A phenylalanine sits near the start of a helix in 6,7-dimethyl-8-ribityllumazine synthase from Sulfurihydrogenibium sp., flanked by a polar loop and a neighbouring helix. This enzyme is the target, and the binder is a 67-residue helical miniprotein. All structures and binding effects here are model predictions, so experiments could tell a different story.

The target's sequence is MNIVEGKLSAEGLKFGIVVGRFNSFITERLLEGAIDCILRHGGSKENIEIVKVPGSFEIPLTAKKLAKSGKYDAVICLGAVIRGSTPHFDYVANEVTKGIAQVSLETEVPIGYGILTTDTIEQAVERAGTKMGNKGFDAAMVAIEMANVLKSIG

The starting binder's sequence is QFVYMEEFKRELARNLRAALRRYKREGYSPEEARRKVLELLRRVGALSEKIAKAIMEHLDYFLKQIQ

Co-folded model of the target and the binder:
Amino acid sequence: MNIVEGKLSAEGLKFGIVVGRFNSFITERLLEGAIDCILRHGGSKENIEIVKVPGSFEIPLTAKKLAKSGKYDAVICLGAVIRGSTPHFDYVANEVTKGIAQVSLETEVPIGYGILTTDTIEQAVERAGTKMGNKGFDAAMVAIEMANVLKSIG
Amino acid sequence: QFVYMEEFKRELARNLRAALRRYKREGYSPEEARRKVLELLRRVGALSEKIAKAIMEHLDYFLKQIQ
Repeated sequence: MNIVEGKLSAEGLKFGIVVGRFNSFITERLLEGAIDCILRHGGSKENIEIVKVPGSFEIPLTAKKLAKSGKYDAVICLGAVIRGSTPHFDYVANEVTKGIAQVSLETEVPIGYGILTTDTIEQAVERAGTKMGNKGFDAAMVAIEMANVLKSIG
Repeated sequence: QFVYMEEFKRELARNLRAALRRYKREGYSPEEARRKVLELLRRVGALSEKIAKAIMEHLDYFLKQIQ
């Protein structure tokens, strides 16, 4: 029996981060969490590229561009979709999630999913807090592990 | 980035107004609703004193309008 597991080491890994600017009071905290996660796991700032886009709807296209470039071991998508604040909430939330999943499957580049889709601002603030309660941190952790898993598979 | 700071303030204020409306519908007094918004603003984090003051002045005005 052979068990393949991904190391939680970001050393030598290159990351493309796409962050939506809409609801920046949340998404900047998500970005901070993602960067913190990468650095705490041995990553380097020189290996992180950050692309800011207007909102969450623009994330899948940008993630596809980054993933298809061949420059990154993983992509991380960060955004905040809050009901009552984001026009067309259900439409944006569904299209972003489906688009990101399609990009990952199409390109075989792992994508850390850090898009908050919440009913209230309180829920978003709760998930954009410290490293243990930060969705951006969690998304980066998944991206690190999956980059290493996929490298092990070949 | 001055242009993006105005978007930041506008988006945050919009969300806090929505929260105030919800607190009122849920039966919270204006004083209770204000306290909950102040806590949210503090948890959003590293806002300059100037930005935080401007947001709260706007929200205090808004609270009077929805009485």

That phenylalanine is target F25, and at the outset the binder's F8, E11, L12, N15 and V44 surround it. Binder E7 forms a salt bridge with target R21, while binder R22 and Y23 engage target E122. Each candidate carries one or more substitutions in the binder and is compared with the incumbent, the best design so far.

What happens when E7Y, F8Y and E11W are made together in the first helix? Predicted binding is far weaker. The candidate has no reliable placement on the target, so its new contacts are unknown. Previously, binder E7 paired with target R21, F8 lay against target S24 and F25, and E11 hydrogen-bonded to the backbone of target N23 and S24. Removing both carboxylates while adding bulky rings may spoil this polar patch, but no single substitution can be blamed.

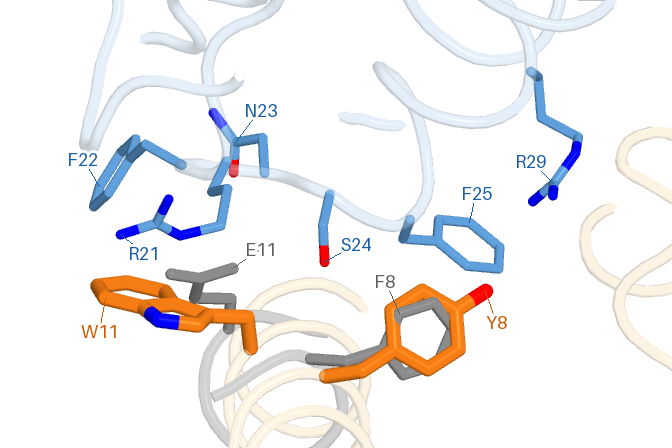
E11W and F8Y are shown near target R21, F22, N23, S24 and F25, with old side chains in gray, new ones in orange and target residues in blue. Each close-up shows one of several predicted models, with close polar atoms joined by dashes; the text goes by what most predictions agree on, which may be fewer bonds.

How does the first helix take L12Y, R14K and A19T? The candidate is a much poorer predicted binder, and its position on the target is uncertain. In the incumbent, L12 rests on target F25, R14 grazes target F22 and S85, and A19 grazes target I121 and E122. A tyrosine might crowd F25, though either of the other substitutions could share responsibility.

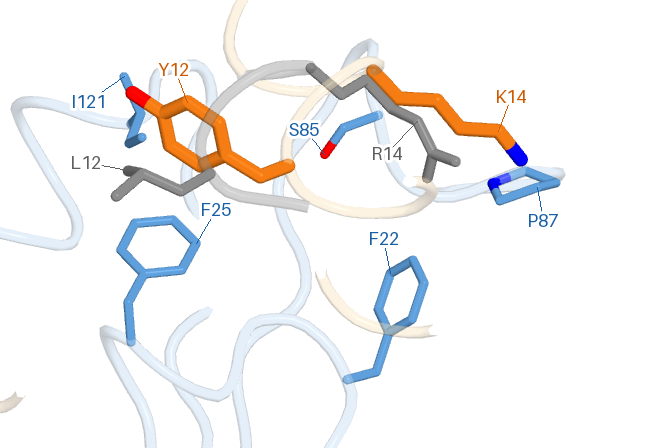
L12Y and R14K are shown with target F22, F25, S85 and I121.

What about E11Q and Y23E in the first helix, with L40W in the second? Predicted binding is again much weaker, and no trustworthy complex emerges. E11Q removes the charge from a side chain that bonded to the target backbone. Y23E puts an acid where tyrosine hydrogen-bonded to target E122, and L40W adds a large ring beside that same glutamate. Repulsion and crowding are both plausible, but cannot be separated.

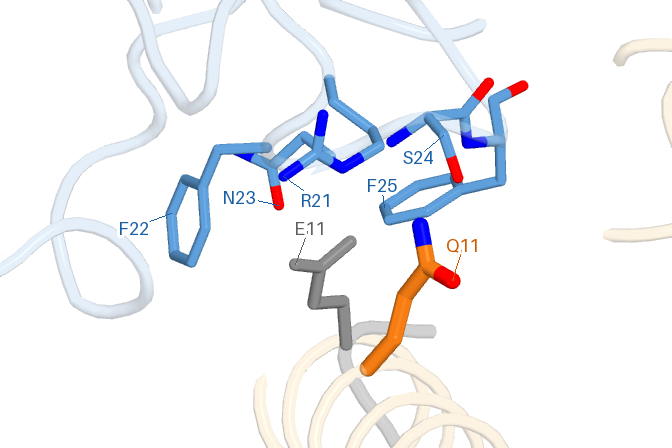
E11Q is shown near target F22, N23, S24 and F25, with the variant laid onto the earlier design's pose.

Does Y4H, in the binder's opening loop, make a difference? Predicted binding is about the same, so the incumbent stays. Histidine lies against target R21 just as tyrosine did, which suggests that either flat ring can cover the arginine.

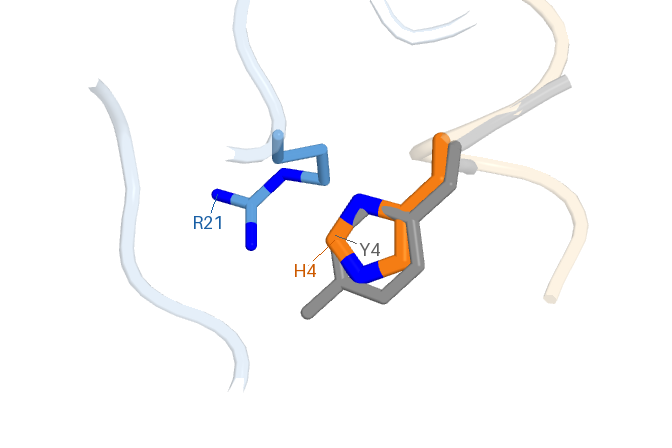
Y4H is shown beside target R21.

And if Y4H is paired with V44F in the second helix? This is a poorer predicted binder. H4 now adds a hydrogen bond to target R21, and F44 keeps the valine's contact with target F25 while also reaching target V125. Since Y4H alone changed little, V44F is the likelier cause. The ring may be too large for this space, despite touching more of the target.

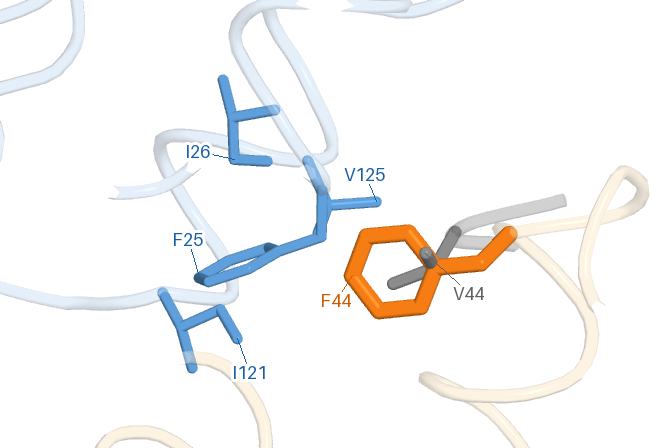
V44F is shown with target F25, I26, I121 and V125.

What does L40V do alone in the second helix? It leaves predicted binding essentially unchanged and is not kept. Leucine leaned on target E122, and valine meets both E122 and target I121. The shorter hydrophobic side chain seems to fill the place about equally well.

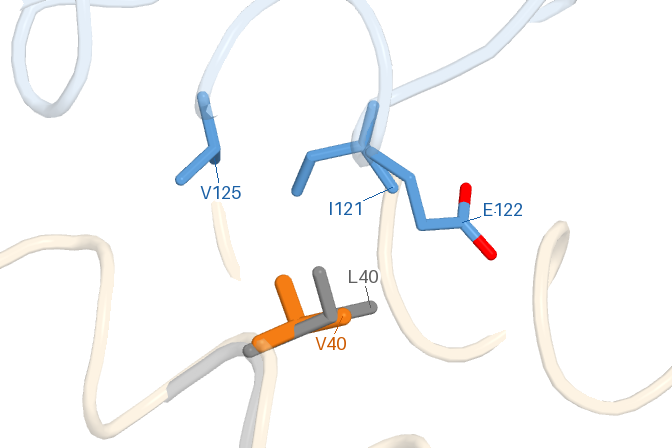
L40V is shown with target I121, E122 and V125.

What comes of combining Y4H, E11D and L40V? Predicted binding is stronger, and the candidate becomes the incumbent with all three. H4 stays on target R21, and V40 touches target I121. Where E11 bonded to the backbone of target N23 and S24, D11 keeps the N23 bond and nestles against N23 and F25. Binder R14 gains a contact with target F22 and a hydrogen bond to target N23, while binder F8 leaves target S24.

The other two substitutions were neutral separately, which points to E11D, although it is not tested alone. Aspartate keeps the charge on a shorter side chain, perhaps letting the helix sit more snugly against the target loop.

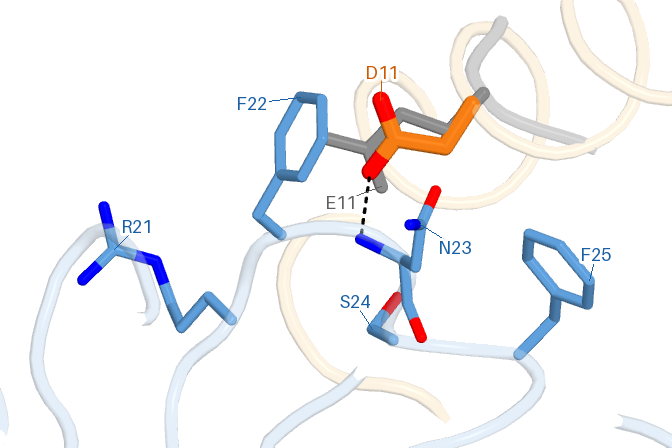
E11D is shown with target R21, F22, N23, S24 and F25.

What is the effect of L16P in the middle of the first helix? The result is a far poorer predicted binder, with no dependable bound arrangement. Leucine made a hydrophobic contact with target I121. Proline lacks the backbone NH that a helix needs for its hydrogen bonding, so it probably distorts the helix that carries much of the interface.

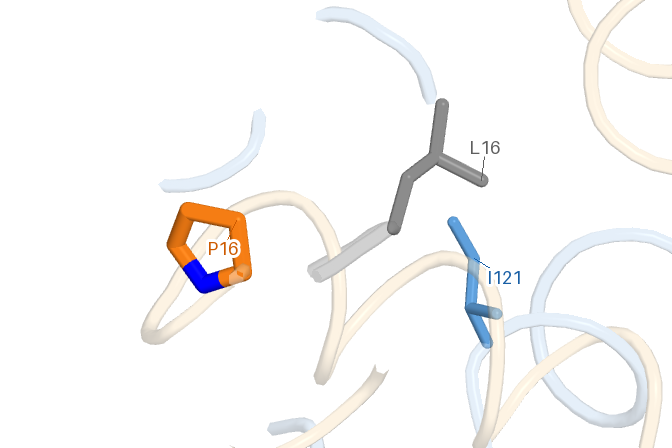
L16P is shown near target I121, with the variant laid onto the earlier design's pose.

How do E26Q, in the first helix, and K64R, in the third, fare together? They give stronger predicted binding, and both pass into the new incumbent. Neither position touches the target consistently, before or after. Elsewhere, binder F8 regains target S24 and binder V40 picks up target E122. The effect may be indirect, but the contacts do not explain it or show which substitution matters.

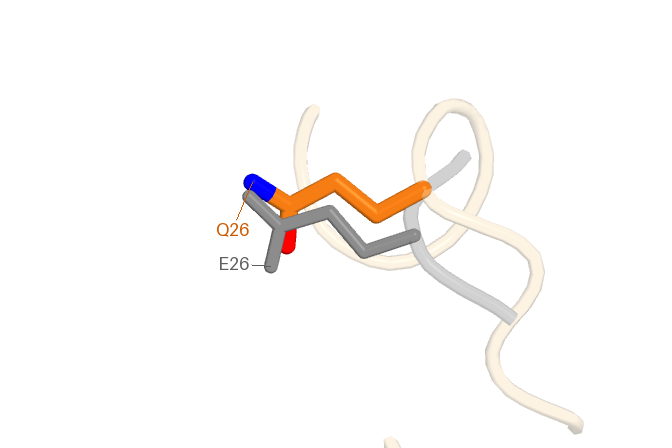
E26Q is shown, with no target residue close enough to be drawn.

What follows from A52G in the third helix? The candidate is a better predicted binder and takes over as incumbent. Neither the alanine nor the glycine has a lasting contact with the target, yet the interface shifts. Binder F2 meets target E28, binder L47 meets target R29, and binder K50 forms a salt bridge with E28. In exchange, binder F8 loses target S24, R14 loses its hydrogen bond to target N23, and L16 loses target I121. Glycine usually destabilizes a helix, but here its small size or flexibility may let the binder settle toward the target's charged helix face.

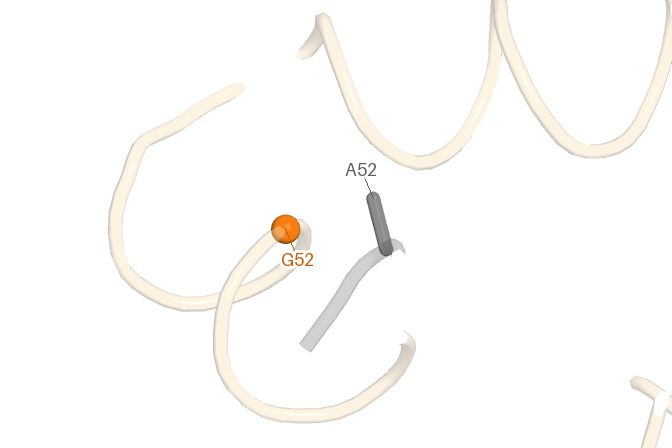
A52G is shown with the old binder laid onto the new pose, and no target residue is close enough to be drawn.

Does it matter if H4Y restores the original loop residue? Predicted binding hardly moves, and the incumbent keeps its histidine. Both rings lie on target R21, in agreement with the earlier swap in the other direction.

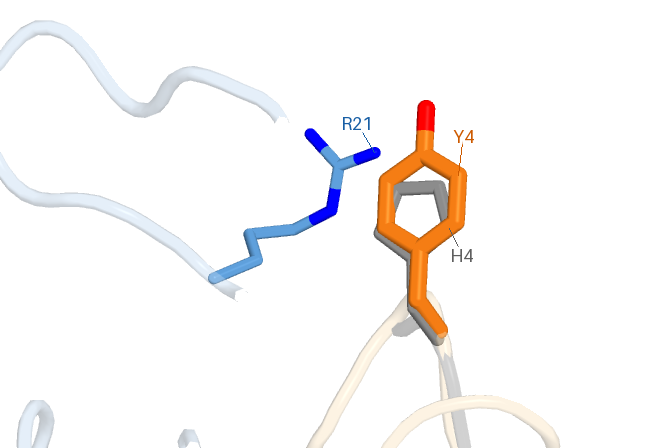
H4Y is shown beside target R21.

What happens with F8E, V40A and S48A, the last in the loop after the second helix? Predicted binding becomes far weaker. E8 still touches target F25, but offers a charged group to a hydrophobic ring. A40 only skims target E122 and V125, where valine sat against I121 and E122, and A48 loses the serine's faint contact with target R29 and E32. Binder F2 and K50 also let go of target E28, and D11 of target F22. Thinner hydrophobic packing is a reasonable explanation, though the three substitutions are not separated.

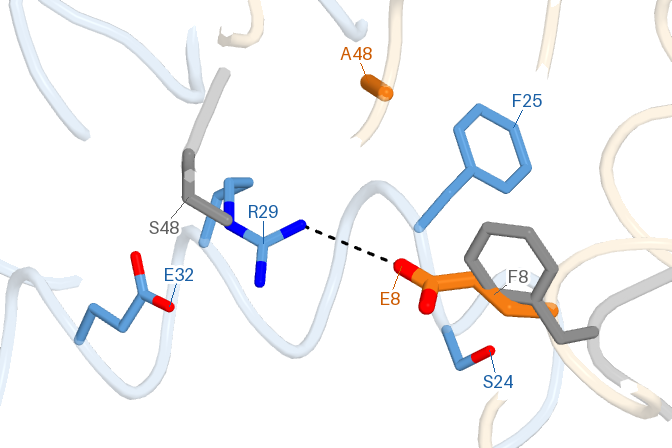
F8E and S48A are shown with target S24, F25, R29 and E32.

How does the incumbent respond to F8Y, D11K and V40F? It becomes a much poorer predicted binder that cannot be placed on the target with any certainty. F8 had rested on target F25, D11 had bonded to the backbone of target N23, and V40 had fitted against target I121 and E122. Lysine reverses the charge at position 11 and cannot accept a hydrogen bond as aspartate does. That is a plausible cause, but the added bulk at the other two positions may contribute.

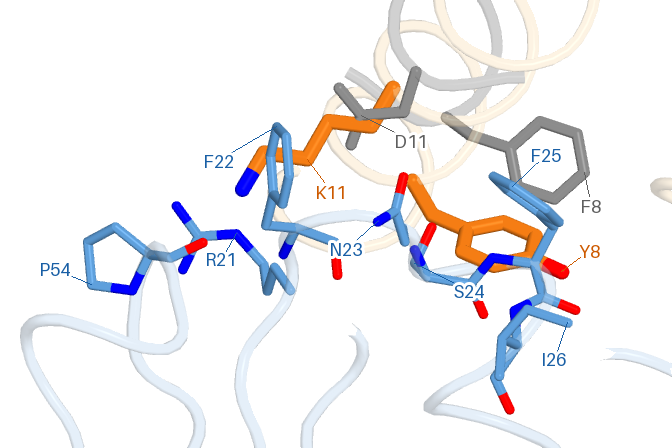
D11K and F8Y are shown near target F22, N23, S24 and F25, with the variant laid onto the earlier design's pose.

What do F8L, R21E and S48L do as a set? Predicted binding stays roughly level, and none is carried forward. L8 gives up the contact with target F25 and just brushes target S24, while binder E21 loses the arginine's marginal touch on target G84. Binder D11 also leaves F25. Meanwhile, L48 lies across target E28, R29 and E32, where serine scarcely reached, and binder K50 presses on E28 and moves away from the like-charged target K52. Gains on this helix face may offset losses around F25.

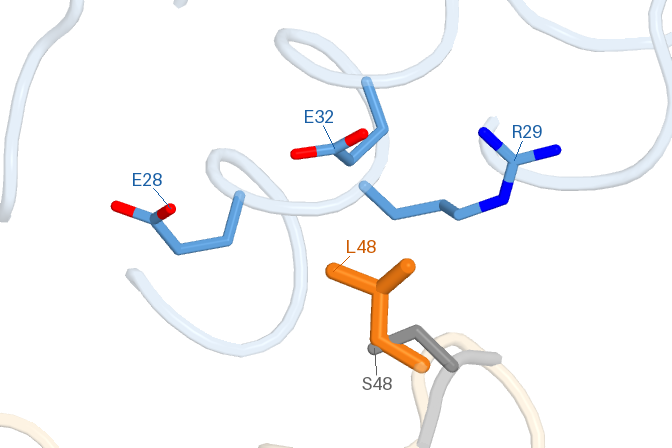
S48L is shown with target E28, R29 and E32.

What if D11Q and R22V are both made in the first helix? Predicted binding is much weaker. Q11 retains the backbone bond to target N23 and the contact with target F22, but no longer fits against N23 and F25. Binder V22 loses both the arginine's contact with target T120 and its salt bridge to target E122. Two separate parts of the interface are affected, so either substitution could account for the drop.

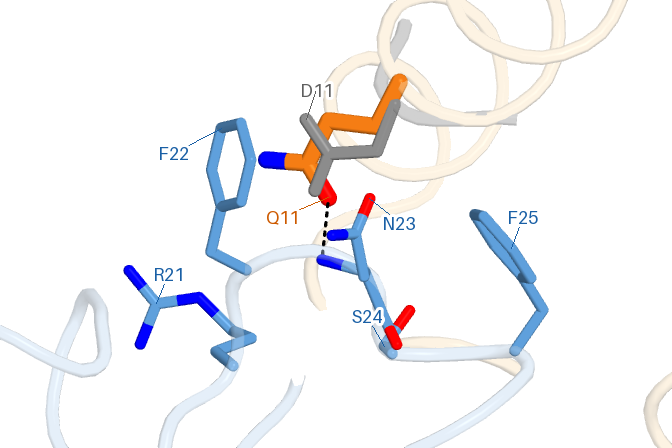
D11Q is shown with target R21, F22, N23, S24 and F25.

What does F8Y do on its own? It makes a poorer predicted binder. Tyrosine still meets target F25, but binder D11 loses its contact with that ring. Binder I51 gains target R29 and binder K50 moves away from target K52, without making up the difference. The added hydroxyl may be awkward in this hydrophobic spot and nudge the helix aside.

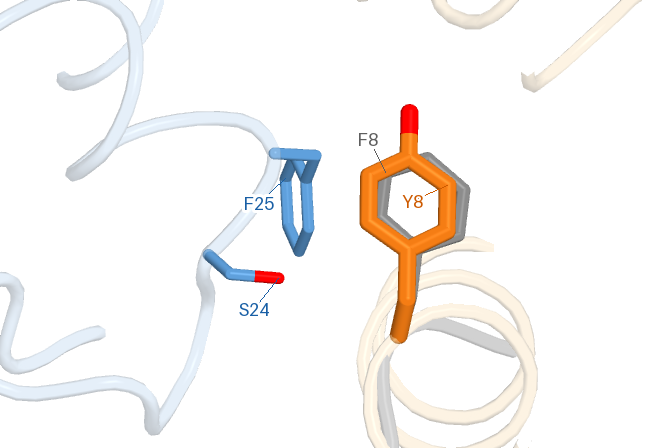
F8Y is shown with target S24 and F25.

How does the first helix fare with A19G and R22M? Predicted binding is weaker. G19 loses the alanine's slight touch on target I121. Methionine still reaches target T120, but has no charge to pair with target E122. The missing salt bridge is a likely cause, although glycine may also loosen the helix.

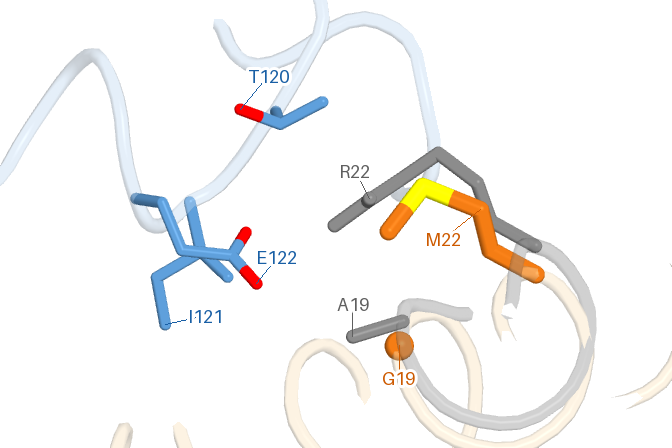
R22M and A19G are shown with target T120, I121 and E122.

What is the outcome of R22Q by itself? This too is a poorer predicted binder. Glutamine only grazes target R83, D119 and T120, and the salt bridge to target E122 is gone. Together with the valine and methionine candidates, this suggests that binder position 22 needs arginine's positive charge and reach, and that polarity alone is not enough.

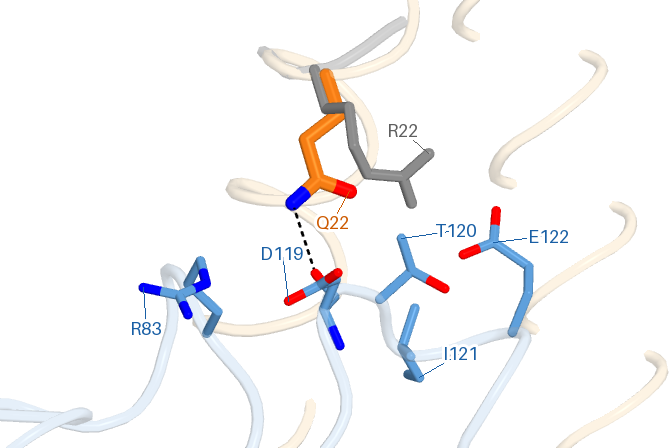
R22Q is shown with target R83, D119, T120 and E122.

What does V44M bring to the second helix? Predicted binding comes out weaker. Methionine keeps the contact with target F25 and extends to target I121, while binder V40 loses I121 and binder K50 gains packing against target E28. As with phenylalanine here, a larger side chain touches more without helping, perhaps because it pushes its neighbours out of place.

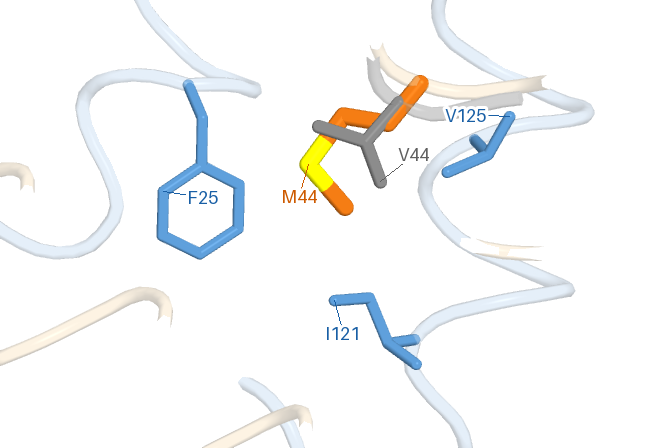
V44M is shown with target F25, I121 and V125.

The best design overall is the incumbent established by A52G, which also carries Y4H, E11D, E26Q, L40V and K64R. It is a far better predicted binder than the starting design, and its interface is modelled with confidence.

Its sequence is QFVHMEEFKRDLARNLRAALRRYKRQGYSPEEARRKVLEVLRRVGALSEKIGKAIMEHLDYFLRQIQ

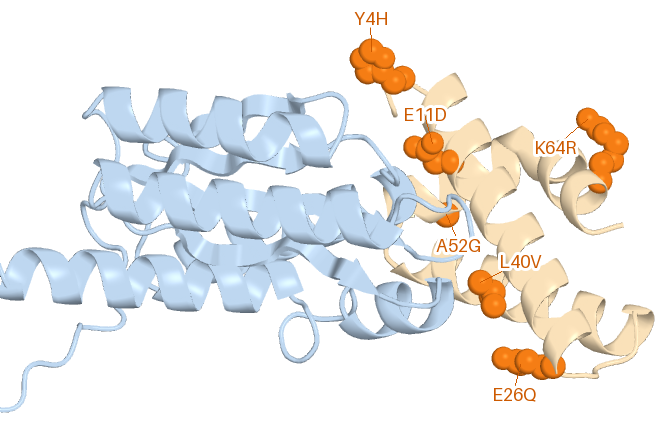
The whole final complex is shown with the target in pale blue, the binder in pale orange and the side chains that differ from the start as orange spheres.

For this target, the predictions favor a close-fitting, largely hydrophobic collar around target F25, supplied by binder F8, L12, V44 and I51. Phenylalanine is preferred to tyrosine at binder position 8, and compact valine to larger residues at 44. Beside this collar, they favor a short acid at binder position 11, bonded to the backbone of target N23, with binder N15 also hydrogen-bonding to that asparagine. Around target I121 and E122, the favored arrangement is a medium-sized aliphatic residue at binder position 40, a hydrogen bond from binder Y23 and a salt bridge from binder R22.

At the edges, binder E7 pairs with target R21, and either histidine or tyrosine at binder position 4 can cover that arginine. Glycine at binder position 52 is favored, apparently because it helps binder F2, L47 and K50 reach target E28 and R29. The predictions argue against proline within the first helix, an uncharged residue at binder position 22 and extra bulk around target F25. Tryptophan, glutamine and lysine at binder position 11 also look unpromising, though each appears only alongside other substitutions.